# Designing a minibinder for a pentapeptide repeat protein

The surface covered by the binder was an exposed strand edge and a neighboring patch of aromatic and charged side chains, on a pentapeptide repeat-containing protein from Actinomycetes.

Target: MFDDAEFGEGSCIYFRLAEFRGGHIRFNRAAFSGGWITFDSARFTGAQVSFREARFSAGEIHFEDAEFAAGTVDFAGAYFTGATVNFAEQHHPTVYTTAPAARFCGATIDFSNAAKYSHPPQFDTARTMQGC

Starting 77-residue binder: SLSNRPEVPTIMIGEMKKVNGKRDVPEKYLEVFIYLDENGEAVVEYEYKGYSEEEVERLLEMLREIIEDIVEALLSR

Folding the sequences together gives this model.
């Protein structure tokens, strides 16, 4: 897992078309200082995704077109200080496509006890609240 | 080249080099492809560039539980 990992400029991770029925995907205390992470078309059907105490100072974490049907996404104690953490729809004019907002149809997101919100996660609540 | 199956579950870890502020092909990467073969058995294939074998082994160990979860999801469909 990625506990205490550092994702500086140039770092990238993507999870494409994956289904996570259970288990843990952990980034606890990870530092996001410039990397790019995406969950393109991933489906979370029971897994626990954790960013507890993570630091989001720069870079981008993208959840467009992800489906959160069950399980949790946990940001407890996180620092949202500069990185883009995006659940909202994003239009890509140069490639003439739109990435849909993340869909939450059973899973929960936990921001409780987040340490800082100077640059909070982005949501399109009308779209992210729709069912799967 | 590993899979010619772009529509399968994929994990990529890499390091990109910015050219003029834009992203390009990863300078080094590990790509993992996870799918069922014609007999319904799970296959995990990977391709890498720029990492040593030791680094790839470490990255695969970091990903092991995630890969196992994806395999279980495929087998339960």
């Amino acid at each position: 897992m990625f506990d205490d990992a550092e994702f500086g400029e140039g770092s990238c991770i993507y999870f494409r078309l994956a289904e996570f029925r259970g288990g843990h995907i952990r980034f606890n205390r990870a530092a996001f200082s410039g990397g790019w992470i995406t969950f393109d078309s991933a489906r979370f059907t029971g897994a626990q995704v954790s960013f507890r105490e993570a630091r989001f100072s720069a870079g981008e974490i993208h959840f467009e077109d992800a489906e959160f049907a069950a399980g949790t996404v946990d940001f407890a104690g996180a620092y949202f200080t500069g990185a883009t953490v995006n659940f909202a729809e994003q239009h890509h004019p140069t490639v003439y496509t739109t990435a849909p907002a993340a869909r939450f149809c059973g899973a929960t997101i936990d921001f409780s006890n987040a340490a800082k919100y100077s640059h909070p996660p982005q949501f399109d609540t009308a779209r992210t609240m729709q069912g799967c | 080249s590993l899979s010619n199956r772009p529509e399968v579950p994929t994990i990529m870890i890499g390091e990109m080099k910015k050219v003029n502020g834009k992203r390009d092909v990863p300078e080094k990467y590990l790509e993992v492809f996870i799918y069922l073969d014609e007999n319904g058995e799970a296959v995990v294939e990977y391709e890498y560039k720029g990492y040593s074998e030791e680094e790839v082994e470490r990255l695969l160990e970091m990903l092991r539980e995630i890969i196992e979860d994806i395999v279980e999801a495929l087998l339960s469909r």

The binder's first strand paired with the target's backbone at Cys12, Tyr14 and Arg16, while its helix lay across target Met1, Phe2, Phe15 and Phe20. All structures were computed, and so was every verdict on whether binding rose, fell or held steady.

Each mutant was made from the incumbent, the best design so far, and compared with it. Mutations came in threes, so any explanation is an inference.

## 1. A73I, S76D, R77M

This mutant was predicted to bind worse. At the end of the binder's helix, Asp76 traded a hydrogen bond with target Arg21 for a salt bridge, but Met77 gave up the salt bridge to target Glu19. The bulkier Ile73 reached no new partners.

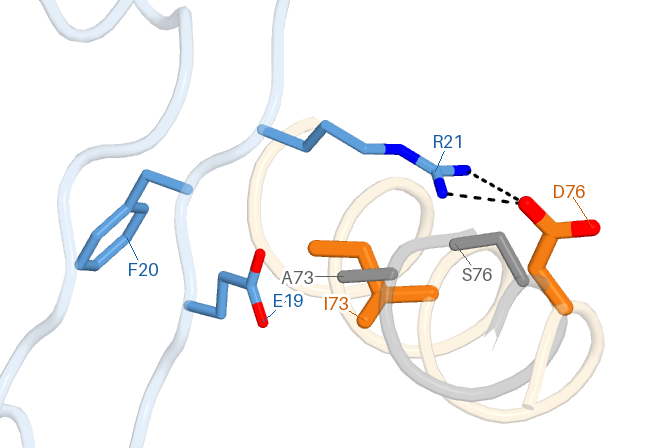
A73I and S76D beside target Glu19, Phe20 and Arg21, with old side chains gray, new ones orange and target residues blue. Only one of the repeated predictions is pictured each time, with dashes for its possible hydrogen bonds; a bond that most other predictions lack is treated as absent in the text.

## 2. M12S, K18R, A73G

The calculation disfavored this combination. On the binder's strand, Ser12 kept its contacts with target Tyr14 but no longer reached Cys12. In the helix, Gly73 lost target Glu19 and only grazed Arg21. Both mutations removed nonpolar surface, a plausible cost.

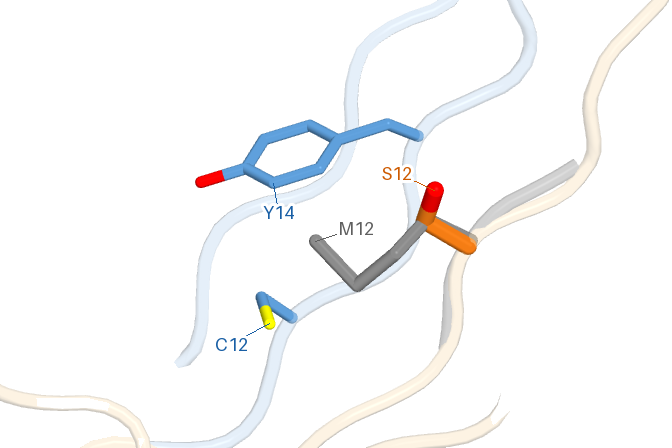
M12S beside target Cys12 and Tyr14.

## 3. P9L, I13R, E15L

These mutations were predicted to diminish binding greatly, and no reliable complex emerged. Binder Ile13 had rested against the target's own Ile13, a nonpolar contact poorly suited to charged arginine. Replacing binder Pro9, which had lain against target Leu17 and Ala18, may also have mattered.

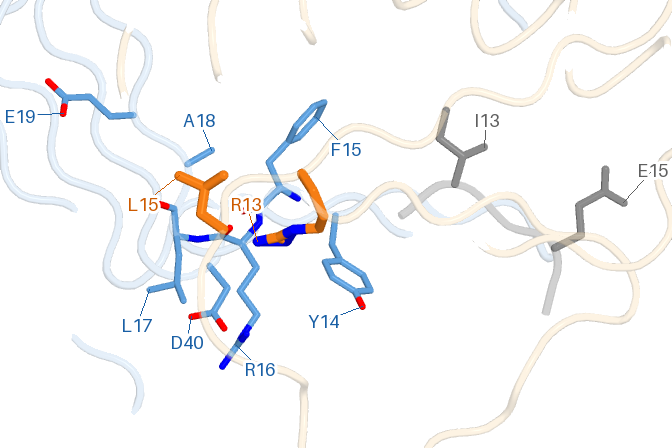
I13R and E15L, laid onto the incumbent's pose, with target Tyr14 through Glu19 and Asp40.

## 4. P6I, R23K, S76K

This set was predicted to be harmless. Binder loop positions 6 and 23 had little or no contact before or after. Lys76 lay against target Arg21 without serine's hydrogen bond, suggesting that bond was dispensable.

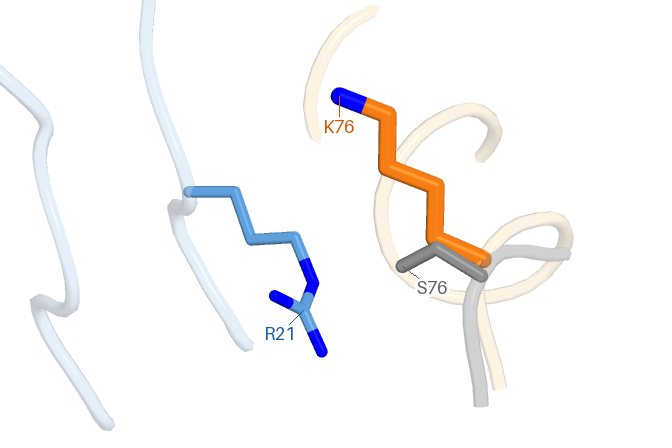
S76K beside target Arg21.

## 5. P6L, I13Q, E65L

The mutant scored far below the incumbent, and its placement was uncertain. Glutamine put a polar amide where the binder's strand had met target Ile13, although Leu65 also replaced a helix residue that had touched target Met1.

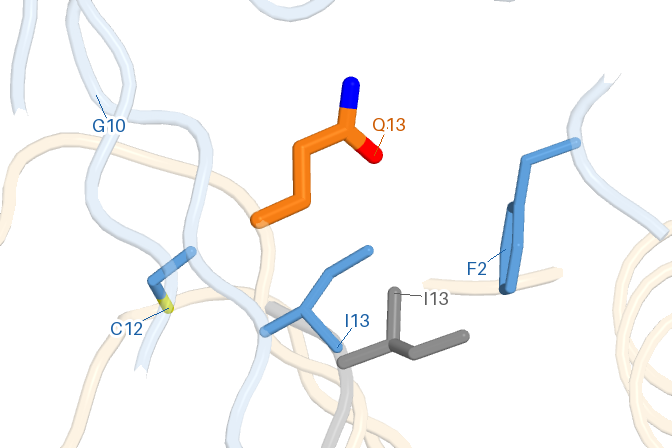
I13Q, laid onto the incumbent's pose, with target Phe2, Gly10, Cys12 and Ile13.

## 6. K18E, I66V, A73L

Much worse binding was predicted here. In the binder's helix, the shorter Val66 kept target Phe20 but lost Met1 and Phe15. Binder Glu18 brought a negative charge near target Glu9, and the salt bridge from binder Arg77 to target Glu19 disappeared.

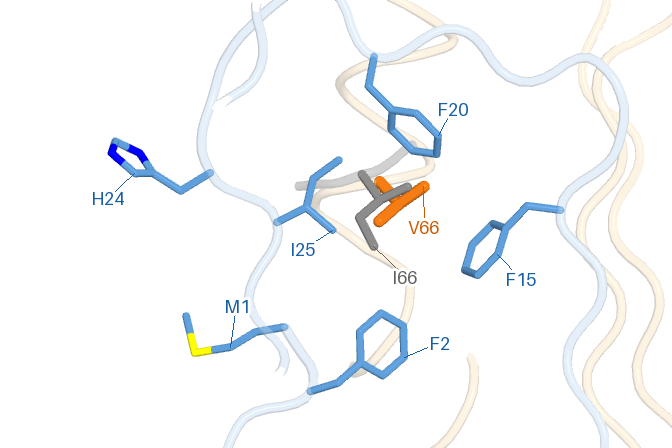
I66V among target Met1, Phe2, Phe15 and Phe20.

## 7. P6V, I13E, R23I

The calculation strongly disfavored this mutant and found no convincing pose. Binder positions 6 and 23 had been peripheral, so suspicion fell on Glu13, whose carboxylate would be costly to bury against target Ile13.

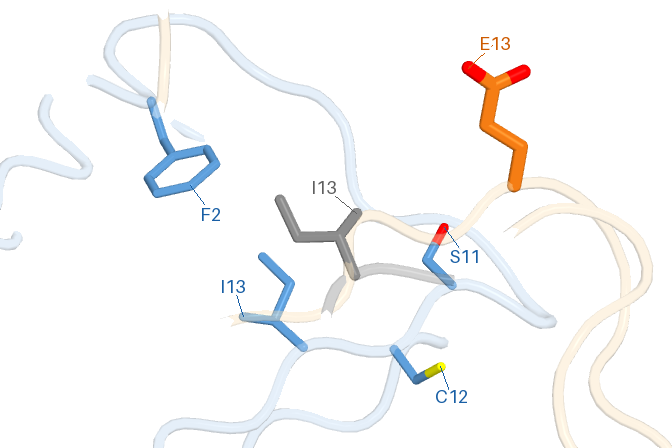
I13E, laid onto the incumbent's pose, with target Phe2, Ser11, Cys12 and Ile13.

## 8. I11F, I13Q, R77E

This trio was predicted to be very harmful, leaving no dependable model of the complex. Binder position 13 was again polar. Phe11 also enlarged the strand residue facing target Phe15, and Glu77 reversed the charge that had paired with target Glu19.

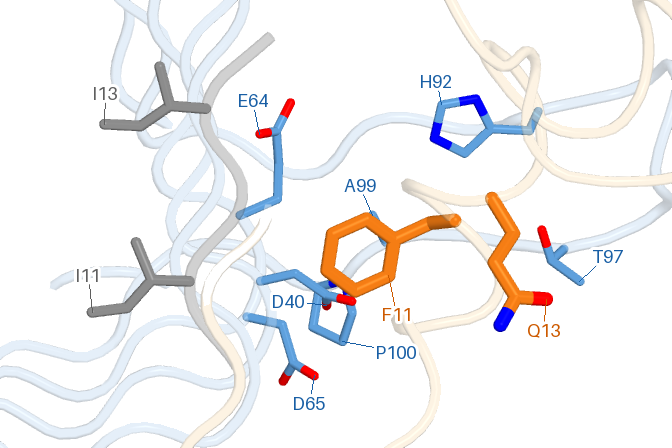
I11F and I13Q, laid onto the incumbent's pose, with target residues including Asp40, Glu64, Asp65 and His92.

## 9. T10S, M12L, I66P

These mutations were predicted to boost binding, and all were carried forward. Binder Ser10 and Leu12 preserved the backbone bonds to target Arg16 and Tyr14, with leucine still against the tyrosine. Pro66 exchanged target Met1, Phe15 and Phe20 for Phe2. Proline usually strains a helix, and the contacts did not explain the gain.

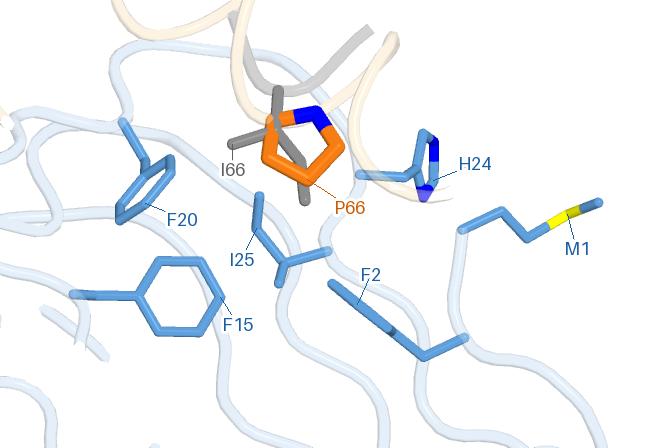
I66P among target Met1, Phe2, Phe15 and Phe20.

## 10. E7M, M62T, D69K

This mutant fell far below the new incumbent in the calculation. In the binder's helix, Thr62 still touched target Phe2 but lost the backbone hydrogen bond to Met1. Lys69 reached target Phe20, perhaps at the price of placing a long, charged side chain against the target's loop.

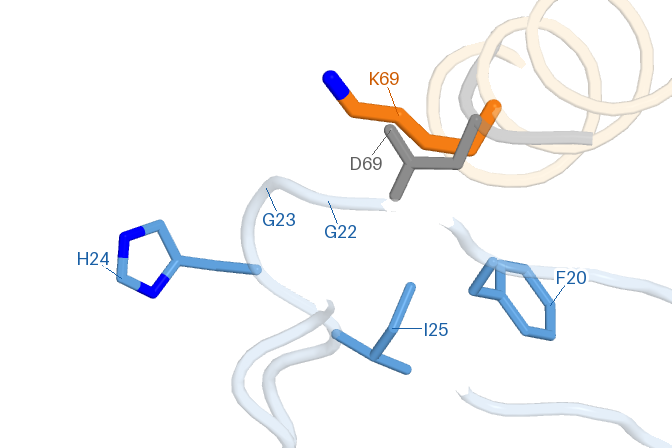
D69K beside target Phe20 and Gly22 through Ile25.

## 11. S10I, L12K, I70T

Predicted binding dropped sharply, and the binder shifted. Ile10 and Lys12 maintained the strand pairing, with Ile10 adding target Leu17 and Ala18. However, Thr70 abandoned target Ala18 and Phe20 for a hydrogen bond to the Glu19 backbone. Losing that hydrophobic contact may have unseated the helix.

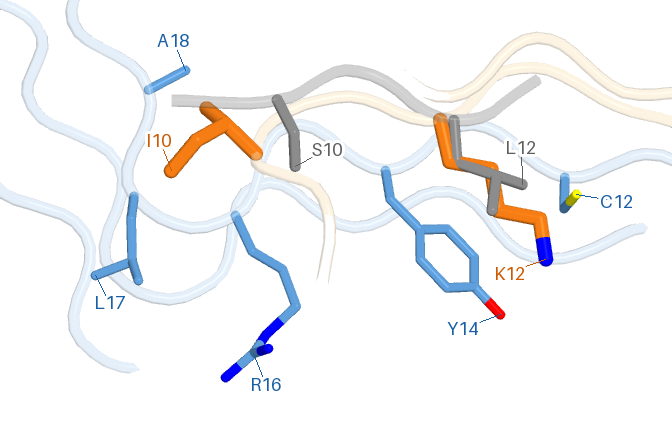
S10I and L12K along target Cys12, Tyr14, Arg16, Leu17 and Ala18.

## 12. E7I, D69I, S76A

The mutant was predicted to bind far worse. Binder Ile69 settled against target Phe20, Gly23 and Ile25, which aspartate had only brushed, and Ala76 stayed on Arg21. Binder Pro9 lost target Leu17. The added packing evidently did not suffice, perhaps because isoleucine cannot hydrogen-bond to the nearby loop through its side chain.

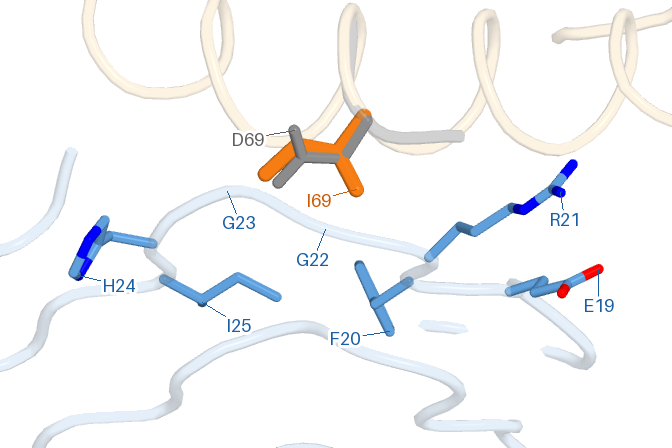
D69I against target Glu19 through Ile25.

## 13. V8I, G14S, A73G

The calculation came down heavily against these mutations. Binder Ser14 retained the backbone bond to target Cys12, but added a side chain where the paired strands may have left little room. Gly73 lost target Glu19, and glycine tends to loosen a helix.

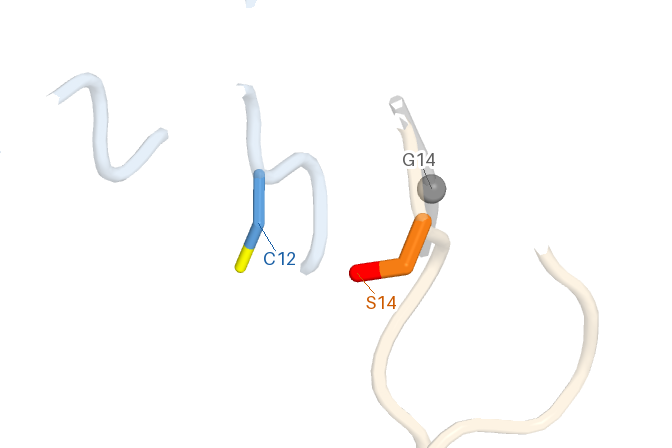
G14S beside target Cys12.

## 14. V8L, S10K, L12M

This mutant scored below the incumbent. Restoring binder Met12 recovered the side-chain contact with target Cys12. Lys10 lay against target Arg16, possibly with some charge repulsion, while binder Pro9 and Met16 came away from target Leu17 and Gly10, respectively.

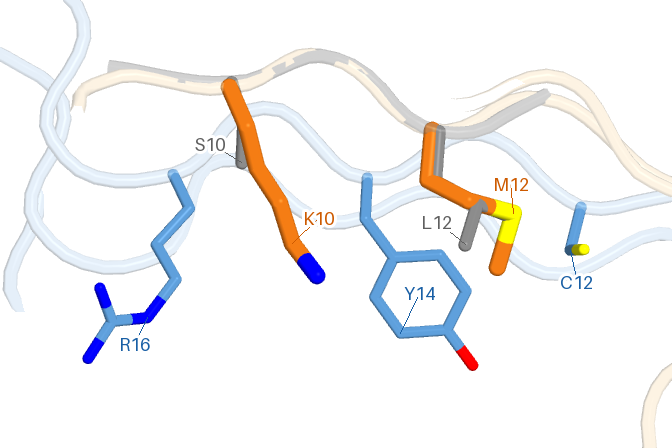
L12M and S10K beside target Cys12, Tyr14 and Arg16.

## 15. R23P, D69S, S76A

The calculation favored this mutant, which became the incumbent. Binder Ser69 rested on target Phe20 and hydrogen-bonded to the backbone of Arg21 and Gly22, while Pro66 gained target Phe15. A small hydroxyl side chain plausibly let the helix nestle against this loop. Pro23 made no lasting contact and Ala76 kept its partner, making serine the likeliest contributor, though it was never tested alone.

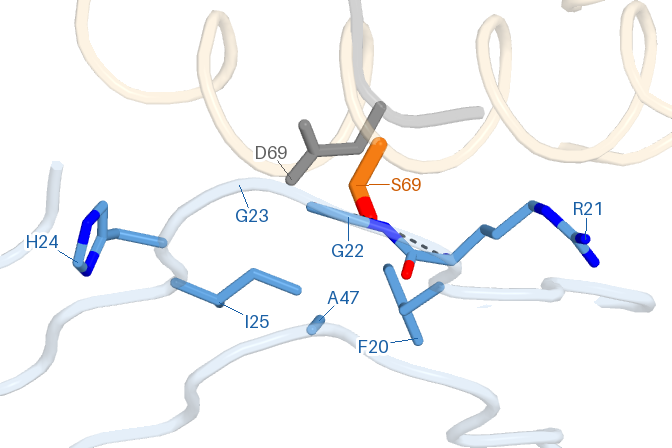
D69S beside target Phe20 through Ile25 and Ala47.

## 16. S3K, V8L, G50A

Predicted binding was essentially unchanged, and the incumbent stayed. Binder loop positions 3 and 50 made no steady contact, and Leu8, like valine, only skimmed target Arg16 and Leu17.

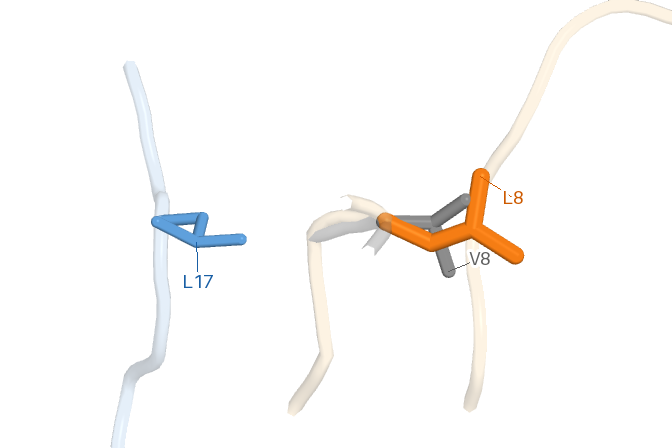
V8L beside target Leu17.

## What the target wants

The best design was mutant 15, carrying T10S, M12L, R23P, I66P, D69S and S76A. It was predicted to bind far better than the start, with a confidently modelled interface.

Final binder: SLSNRPEVPSILIGEMKKVNGKPDVPEKYLEVFIYLDENGEAVVEYEYKGYSEEEVERLLEMLREPIESIVEALLAR

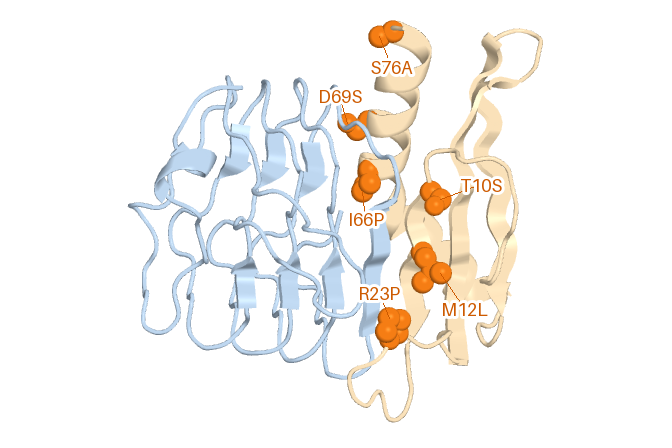
The final complex, with the target pale blue, the binder pale orange and side chains that differ from the start as orange spheres.

The predictions favored a binder strand paired with the target's edge through positions 10, 12 and 14, held by serine, leucine and glycine. Hydrophobic Ile11 and Ile13 met target Phe15 and Ile13. Every mutant with a polar or charged residue at binder position 13 lost its reliable pose.

In the helix, they favored nonpolar Met62, Leu63, Pro66 and Ile70 over the target's phenylalanines, small polar Ser69 against its loop backbone, and alanine at 73. At the rim, binder Glu31 and Glu65 formed salt bridges with target Arg16 and Arg26.

With the caveat that no mutation was isolated, the predictions argued against polarity at binder positions 13 and 70, bulk at 69, and either glycine or large side chains at 73.